Interviewer: What surface does this nanobody cover on its target, fungal cytochrome c oxidase assembly factor 5?

Designer: A mostly helical one, where hydrophobic side chains lie among charged and polar ones. The structures and all effects on binding are computed predictions, not measurements.

Interviewer: The target's sequence is: MPSCDEIRTELIECVQKSPCMTEHRYTMQQCMEKDNLPLITEECMAIKKSFGDCKRSLLNMRYRFRGVKSQNT

The starting binder is: EVQLVESGGGLVQAGGSLRLFCAASGFDIDVYAVAWLRQAPGKRREWVAYIDVFDRITYADSVRDRFTISRDNAKNTVSLQMNSLKPEDTAIYFCAAALLQPPKNPGDEGGYNHWGQGTQVTVSS

This is the structural model for those sequences.
Amino acid sequence: MPSCDEIRTELIECVQKSPCMTEHRYTMQQCMEKDNLPLITEECMAIKKSFGDCKRSLLNMRYRFRGVKSQNT
Amino acid sequence: EVQLVESGGGLVQAGGSLRLFCAASGFDIDVYAVAWLRQAPGKRREWVAYIDVFDRITYADSVRDRFTISRDNAKNTVSLQMNSLKPEDTAIYFCAAALLQPPKNPGDEGGYNHWGQGTQVTVSS
Repeated sequence: MPSCDEIRTELIECVQKSPCMTEHRYTMQQCMEKDNLPLITEECMAIKKSFGDCKRSLLNMRYRFRGVKSQNT
Repeated sequence: EVQLVESGGGLVQAGGSLRLFCAASGFDIDVYAVAWLRQAPGKRREWVAYIDVFDRITYADSVRDRFTISRDNAKNTVSLQMNSLKPEDTAIYFCAAALLQPPKNPGDEGGYNHWGQGTQVTVSS
């Protein structure tokens, strides 16, 4: 199962290779600002979305342990 | 354009509750680790609550079981619910955010990219 940390690493690497950092010479912090998001490419934005989806999956696992389950343990 | 703004501070009697909010503008809080820190008069600023980019939560011992940090990505905010307040909780409360890579520990102020200006919480006896 891929970890959310692996997706975080992919996002960092994607942004580092993007025109935002390589051509415009912005910092990663600047590249993640809303006005600069077009500069990091659609690929990086997809990875960012995947990171958010991964975190939601972890939260769903936590709530399942608090909810009713159909098992007799 | 890029900023963190704290709100929700005020005066409350001991035993009372307050909810603080930290609102982000110009960036997506979802990819930041966020801490609440506080500074009482004449004291060093200390961290009290921390939520990382994976939503793992840590509290200082002094506030454990009384304070609850939470993230609301739809509103682009992080909040701090403070219950069973004591006069010792009187301080200016700051939120601070670190992009993707958390600081070595939540108290390492040099690891945060953005800081709010602070909100005053006063707990009277």

Numbering runs sequentially along each chain, without an antibody scheme, and each variant is compared with the template, the best design so far. Is binding lost with glutamate in place of Val53?

Designer: Yes, predicted binding declines. In CDR2, Val53 rests against the target's Phe51 and makes a backbone hydrogen bond to its Lys55. The variant has no reliable pose, so I can only infer that a charge is unwelcome beside that aromatic ring. Valine stays.

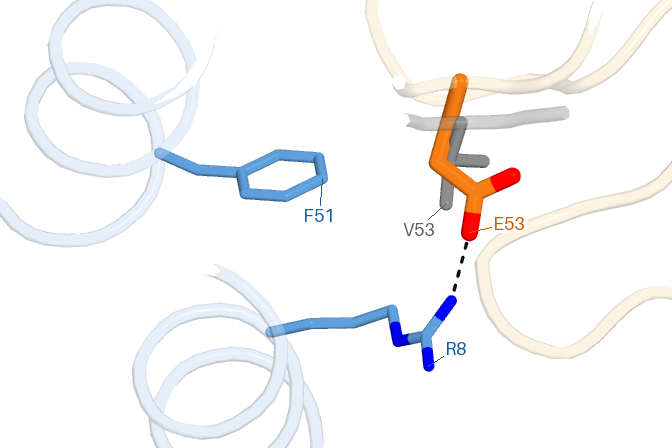
Glutamate in place of Val53 near the target's Arg8 and Phe51, with the old side chain gray, the new one orange and target residues blue. These views use one predicted model apiece and draw its polar contacts as dashes; the text follows the consensus of the predictions, so the two can differ.

Interviewer: How's binding affected by leucine in place of Phe27?

Designer: Positively, in the prediction. In CDR1, Phe27 only grazes the target's Met32 and Lys34, and leucine grazes just Lys34. Elsewhere, binder Asp30 gains a salt bridge to target Arg56, while binder His114 stops packing against target Gln29. The benefit may be indirect, with the loop settling differently. Leu27 enters the template.

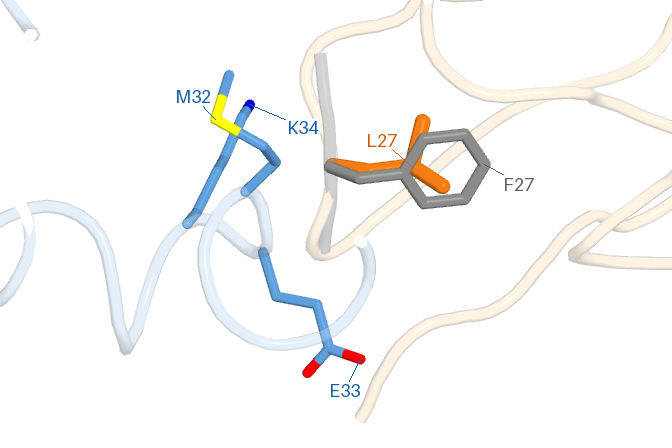
Leucine in place of Phe27, beside the target's Met32, Glu33 and Lys34.

Interviewer: Does glycine in place of Asp30, with asparagine in place of Phe54, hurt binding?

Designer: Yes, it hurts predicted binding badly. Asp30 in CDR1 pairs with the target's Lys55 and Arg56, and Phe54 in CDR2 covers the target's Cys4, Asp5 and Phe51. The variant can't be placed with confidence. It removes a charge and a hydrophobic surface together, and either could matter.

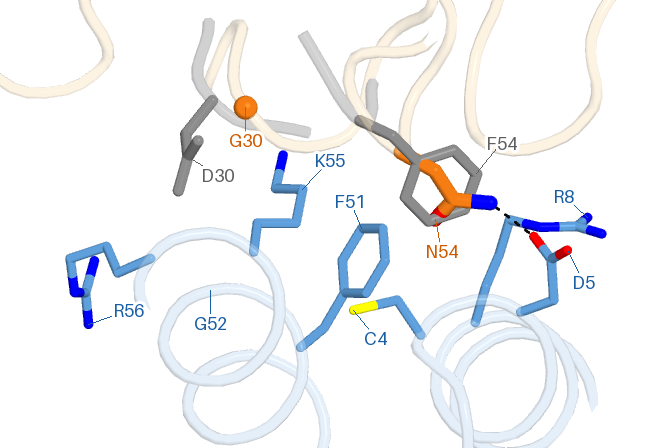
Glycine in place of Asp30 and asparagine in place of Phe54, with the target's Cys4, Asp5, Phe51, Lys55 and Arg56.

Interviewer: Should I expect phenylalanine in place of Leu27, plus asparagine in place of Phe54, to leave binding intact or change it?

Designer: Expect a large change for the worse. Asn54 hydrogen-bonds to the target's Asp5 but gives up the ring's packing on target Cys4, Asp5 and Phe51. The restored Phe27 again makes only glancing contact, and binder Asp30 loses its bridge to target Arg56. A polar bond is probably poor compensation for nonpolar cover, though the variant also undoes an earlier gain.

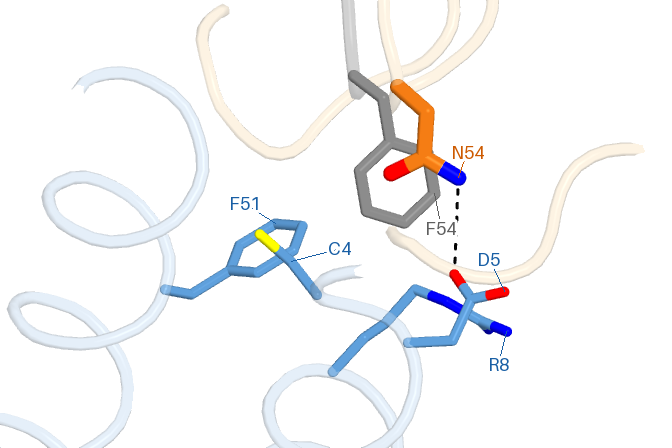
Asparagine in place of Phe54, among the target's Cys4, Asp5, Arg8 and Phe51.

Interviewer: Would phenylalanine in place of Leu99 and tryptophan in place of Leu100 compromise the binder's hold?

Designer: Yes, the modelled hold is severely compromised. In CDR3, Leu99 lies against the target's Met28, Gln29 and Met32. Its neighbor Leu100 meets the target's Arg8, Leu11, Ile12 and Phe51, with a backbone hydrogen bond to Arg8. No dependable pose emerges with the aromatics, suggesting that at least one is too bulky.

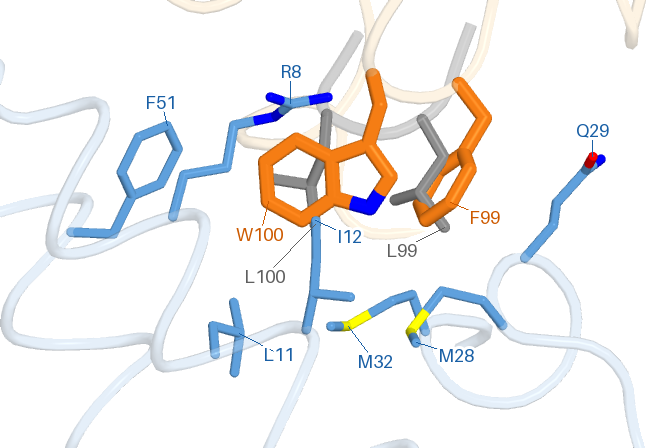
Phenylalanine in place of Leu99 and tryptophan in place of Leu100, with the target's Arg8, Leu11, Ile12, Met28 and Met32.

Interviewer: Is binding lower or higher with leucine in place of both Phe54 and Pro102?

Designer: Higher, as computed. Leu54 keeps the ring's contacts with the target's Cys4, Asp5 and Phe51. In CDR3, Leu102 packs against target Arg8, which proline only brushed, although binder Leu100 loses touch with Phe51. Arginine's hydrocarbon stem can suit a leucine, but I can't divide the credit. Both mutations join the template.

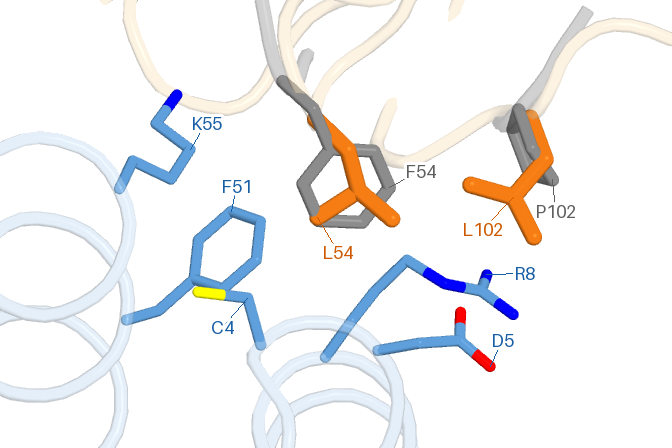
Leucine in place of Phe54 and Pro102, near the target's Cys4, Asp5, Arg8 and Phe51.

Interviewer: Is binding lost with tryptophan in place of Asp28 and aspartate in place of Leu100?

Designer: Yes, predicted binding falls steeply. Asp28 in CDR1 forms a salt bridge with the target's Lys48, and binder Leu100 covers the target's Arg8, Leu11 and Ile12. The new contacts are too uncertain to describe. Losing the charge pair and bringing a carboxylate to a greasy patch are both plausible costs.

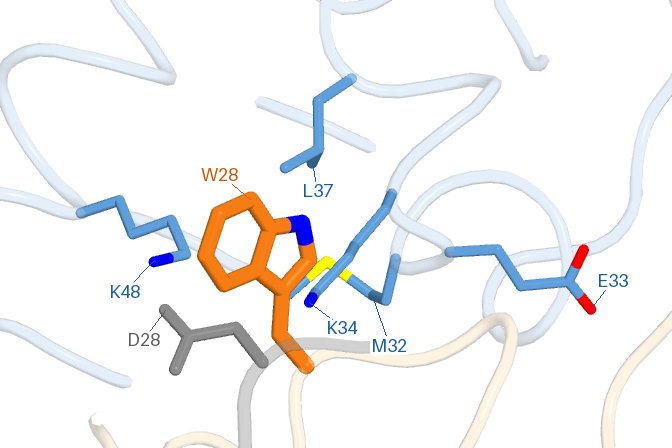
Tryptophan in place of Asp28, near the target's Lys34, Leu37 and Lys48.

Interviewer: How's binding affected by serine in place of Asp30?

Designer: Negatively, according to the prediction. Serine keeps the backbone hydrogen bond to the target's Lys55, but the salt bridges to that lysine and target Arg56 disappear. Since this mutation comes alone, it suggests that the negative charge itself is valuable here.

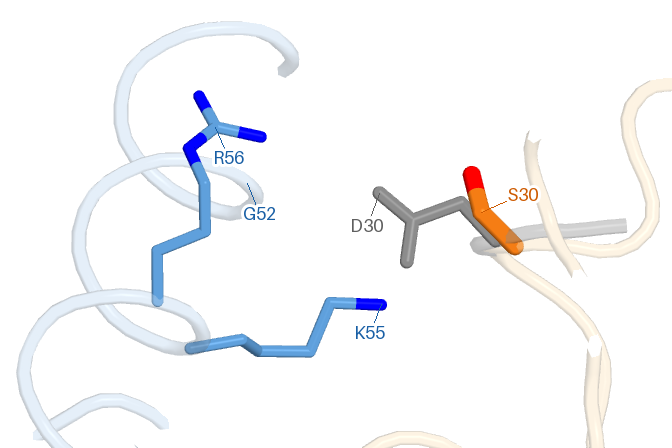
Serine in place of Asp30, with the target's Gly52, Lys55 and Arg56.

Interviewer: Does tyrosine in place of His114 hurt binding?

Designer: No, computed binding is essentially unchanged. His114 in CDR3 scarcely reaches the target's Glu33. Tyrosine hydrogen-bonds to target Glu33 and Gln29 and leans on the latter, but binder Asp30 loses its bridge to target Arg56. Those effects may cancel, and the template keeps histidine.

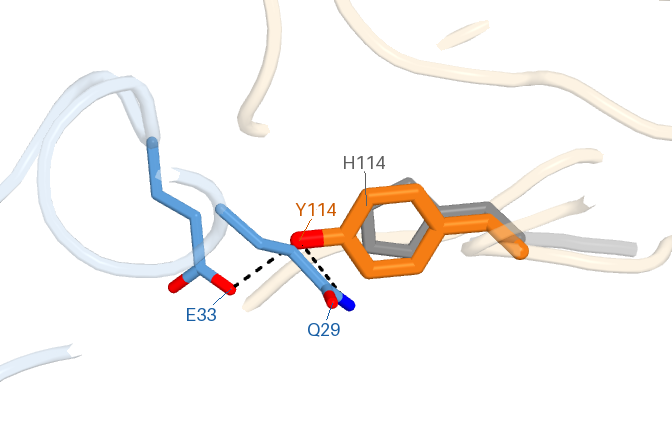
Tyrosine in place of His114, beside the target's Gln29 and Glu33.

Interviewer: Should I expect glycine in place of Asp30, with threonine in place of Val53, to leave binding intact?

Designer: No, it's predicted to become much worse. Both positions keep their backbone hydrogen bonds to the target's Lys55. However, glycine forfeits the salt bridges to target Lys55 and Arg56, and threonine, though shaped like valine, no longer packs against target Phe51. Backbone bonds apparently aren't enough.

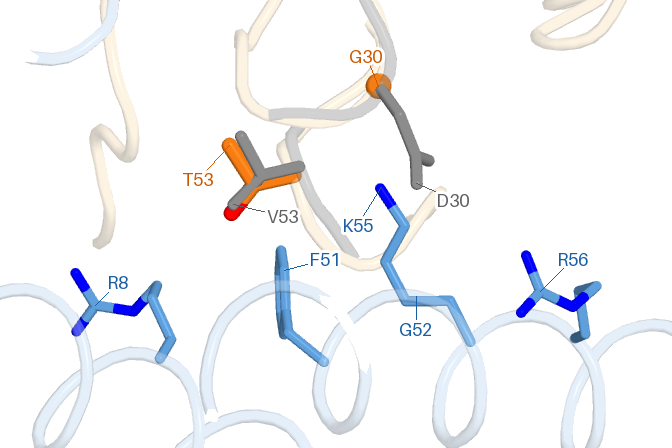
Glycine in place of Asp30 and threonine in place of Val53, with the target's Phe51, Lys55 and Arg56.

Interviewer: Would phenylalanine in place of Leu99, on its own, compromise the hold?

Designer: Yes, the predicted hold weakens sharply. Leucine fits against the target's Met28, Gln29 and Met32, whereas phenylalanine leaves the binder without a trustworthy pose. This mutation needs no accompanying tryptophan to do harm. As both side chains are hydrophobic, size or shape is the likely problem.

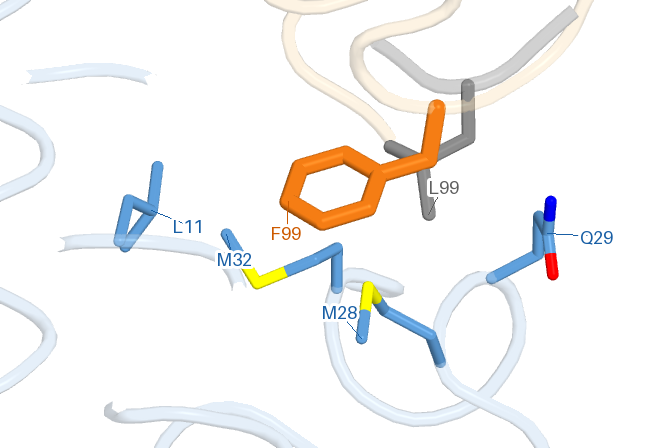
Phenylalanine in place of Leu99, among the target's Leu11, Met28, Gln29 and Met32.

Interviewer: Is binding lower or higher with leucine in place of Pro103 and tyrosine in place of His114?

Designer: Higher, in the model. Tyr114 turns a faint contact with the target's Glu33 into a hydrogen bond. Position 103, also in CDR3, has no steady target contact with either side chain. Tyrosine alone makes little difference on this template, so Leu103 seems to contribute, by itself or in combination, though the contacts don't show how. Both are carried forward.

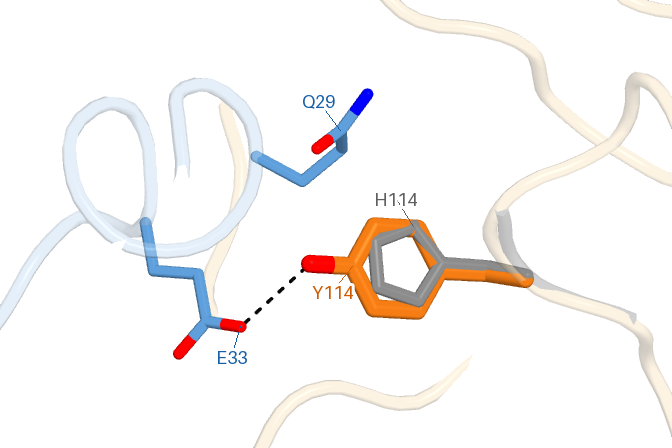
Tyrosine in place of His114, with the target's Gln29 and Glu33.

Interviewer: Is binding lost with aspartate in place of both Leu27 and Leu54?

Designer: Yes, the predicted loss is large. Binder Leu27 just skims the target's Lys34, while binder Leu54 covers the target's Cys4, Asp5 and Phe51. The variant's placement is uncertain. Aspartate at 54 could both remove packing and repel Asp5, but the mutation at 27 may share the blame.

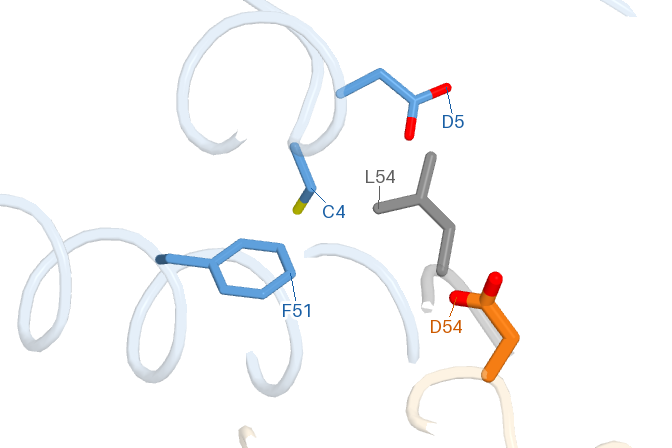
Aspartate in place of Leu54, near the target's Cys4, Asp5 and Phe51.

Interviewer: How's binding affected by glutamate in place of Gly26 and histidine in place of Leu99?

Designer: Very negatively, as modelled. Gly26 in CDR1 hydrogen-bonds backbone to backbone with the target's Lys34, and binder Leu99 sits against target Met28, Gln29 and Met32. No convincing pose remains. A polar ring may suit those methionines poorly, and replacing glycine may strain the loop, but the effects can't be separated.

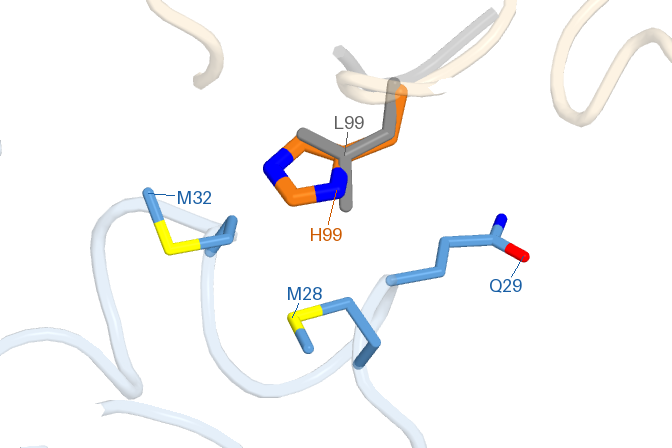
Histidine in place of Leu99, beside the target's Met28, Gln29 and Met32.

Interviewer: Does proline in place of Leu102, with glutamate in place of Tyr114, hurt binding?

Designer: Yes, it's predicted to hurt. Proline still packs against the target's Arg8 here. Glu114 loses tyrosine's hydrogen bond to target Glu33 and only brushes target Gln29, while binder Glu1 ends up near the like charge of Glu33. An acid may be ill suited to this region, although the proline could matter too.

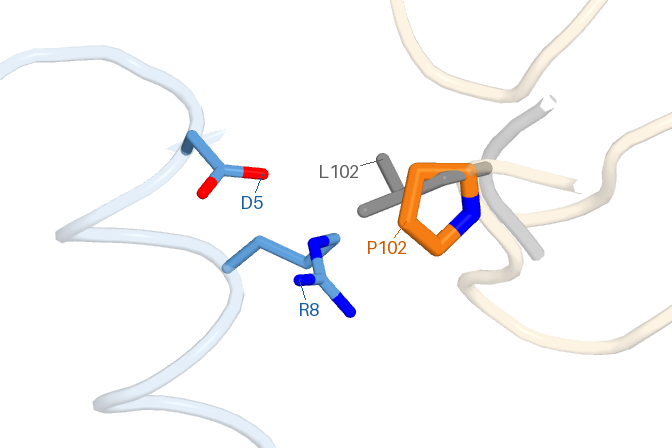
Proline in place of Leu102, with the target's Asp5 and Arg8.

Interviewer: Should I expect leucine in place of Tyr32 to leave binding intact, or change it?

Designer: Expect a change for the worse. Tyr32 in CDR1 lightly touches the target's Gln29 and Met32, and leucine makes no lasting contact. Binder Val31 shifts from target Phe51 to target Met32, and binder Tyr114 loses its bond to target Glu33. I infer that Tyr32 helps position its neighbors.

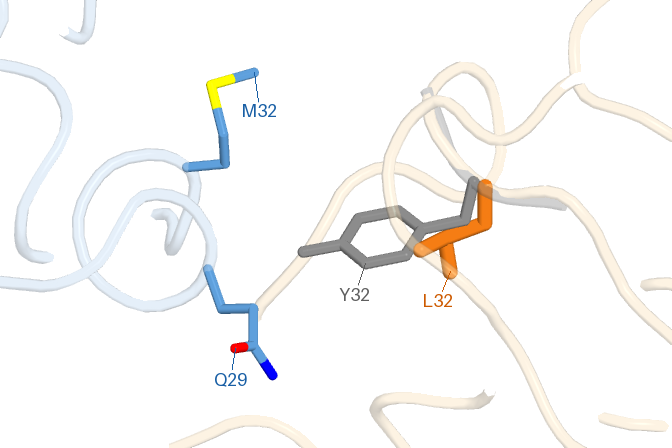
Leucine in place of Tyr32, near the target's Gln29 and Met32.

Interviewer: Would arginine in place of Gly26 and threonine in place of Asp28 compromise the hold?

Designer: Yes, the computed hold is far weaker. Arg26 keeps the backbone bond to target Lys34 and adds a salt bridge to target Asp35. Thr28 touches Lys34 and swaps aspartate's salt bridge to target Lys48 for a hydrogen bond. Binder Asp30 then pairs with Lys48, abandoning target Lys55 and Arg56. That rearrangement may cost more than the new bridges supply, and neither mutation is kept.

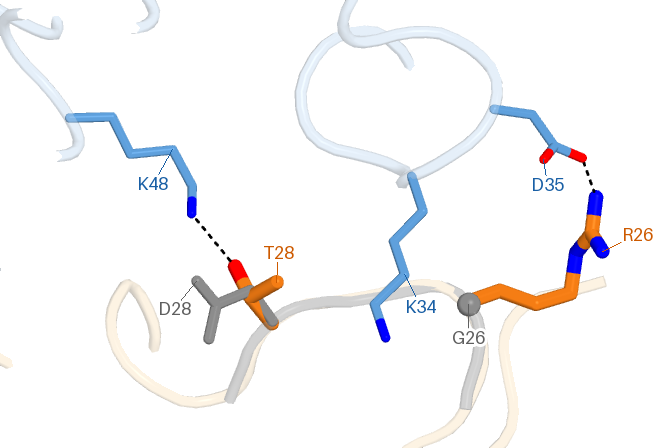
Arginine in place of Gly26 and threonine in place of Asp28, with the target's Lys34, Asp35 and Lys48.

Interviewer: Which design comes out best overall?

Designer: The one with leucine in place of Phe27, Phe54, Pro102 and Pro103, and tyrosine in place of His114. Its predicted binding is far better than the starting binder's, and its interface is modelled with confidence.

Its sequence is: EVQLVESGGGLVQAGGSLRLFCAASGLDIDVYAVAWLRQAPGKRREWVAYIDVLDRITYADSVRDRFTISRDNAKNTVSLQMNSLKPEDTAIYFCAAALLQLLKNPGDEGGYNYWGQGTQVTVSS

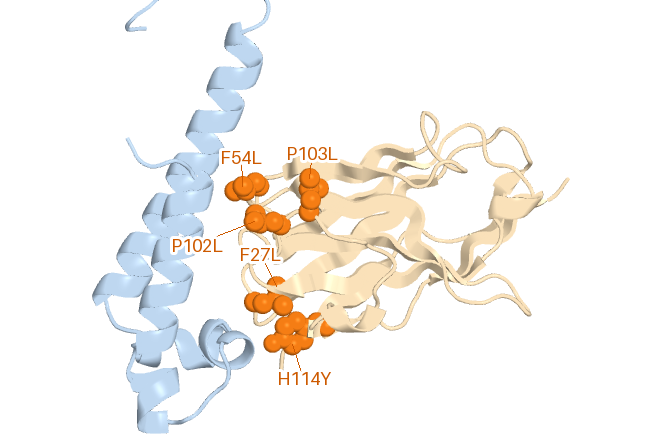
The final complex, with the target pale blue, the binder pale orange and side chains that differ from the start as orange spheres.

Interviewer: So what does this target want from a binder?

Designer: The predictions favor moderately sized hydrophobic side chains on its nonpolar patches. Naming the binder's residue first, that means Leu99 on Met28 and Met32, Leu100 on Leu11 and Ile12, Val53 and Leu54 on Phe51, and Leu102 along Arg8. In the same order, they favor acids facing its bases, Asp28 with Lys48 and Asp30 with Lys55 and Arg56, plus hydrogen bonds from Gly26 to Lys34 and from Tyr114 to Glu33. The binder's Leu27, Tyr32 and Leu103 seem to help indirectly.

On the binder, single mutations argue against phenylalanine at 99, glutamate at 53, leucine at 32 and removing the charge at 30. Less directly, paired mutations argue against polar or charged side chains at 54 and 100, and against replacing Asp28. An added hydrogen bond or salt bridge doesn't guarantee better predicted binding, so check what the rest of the interface gives up for it.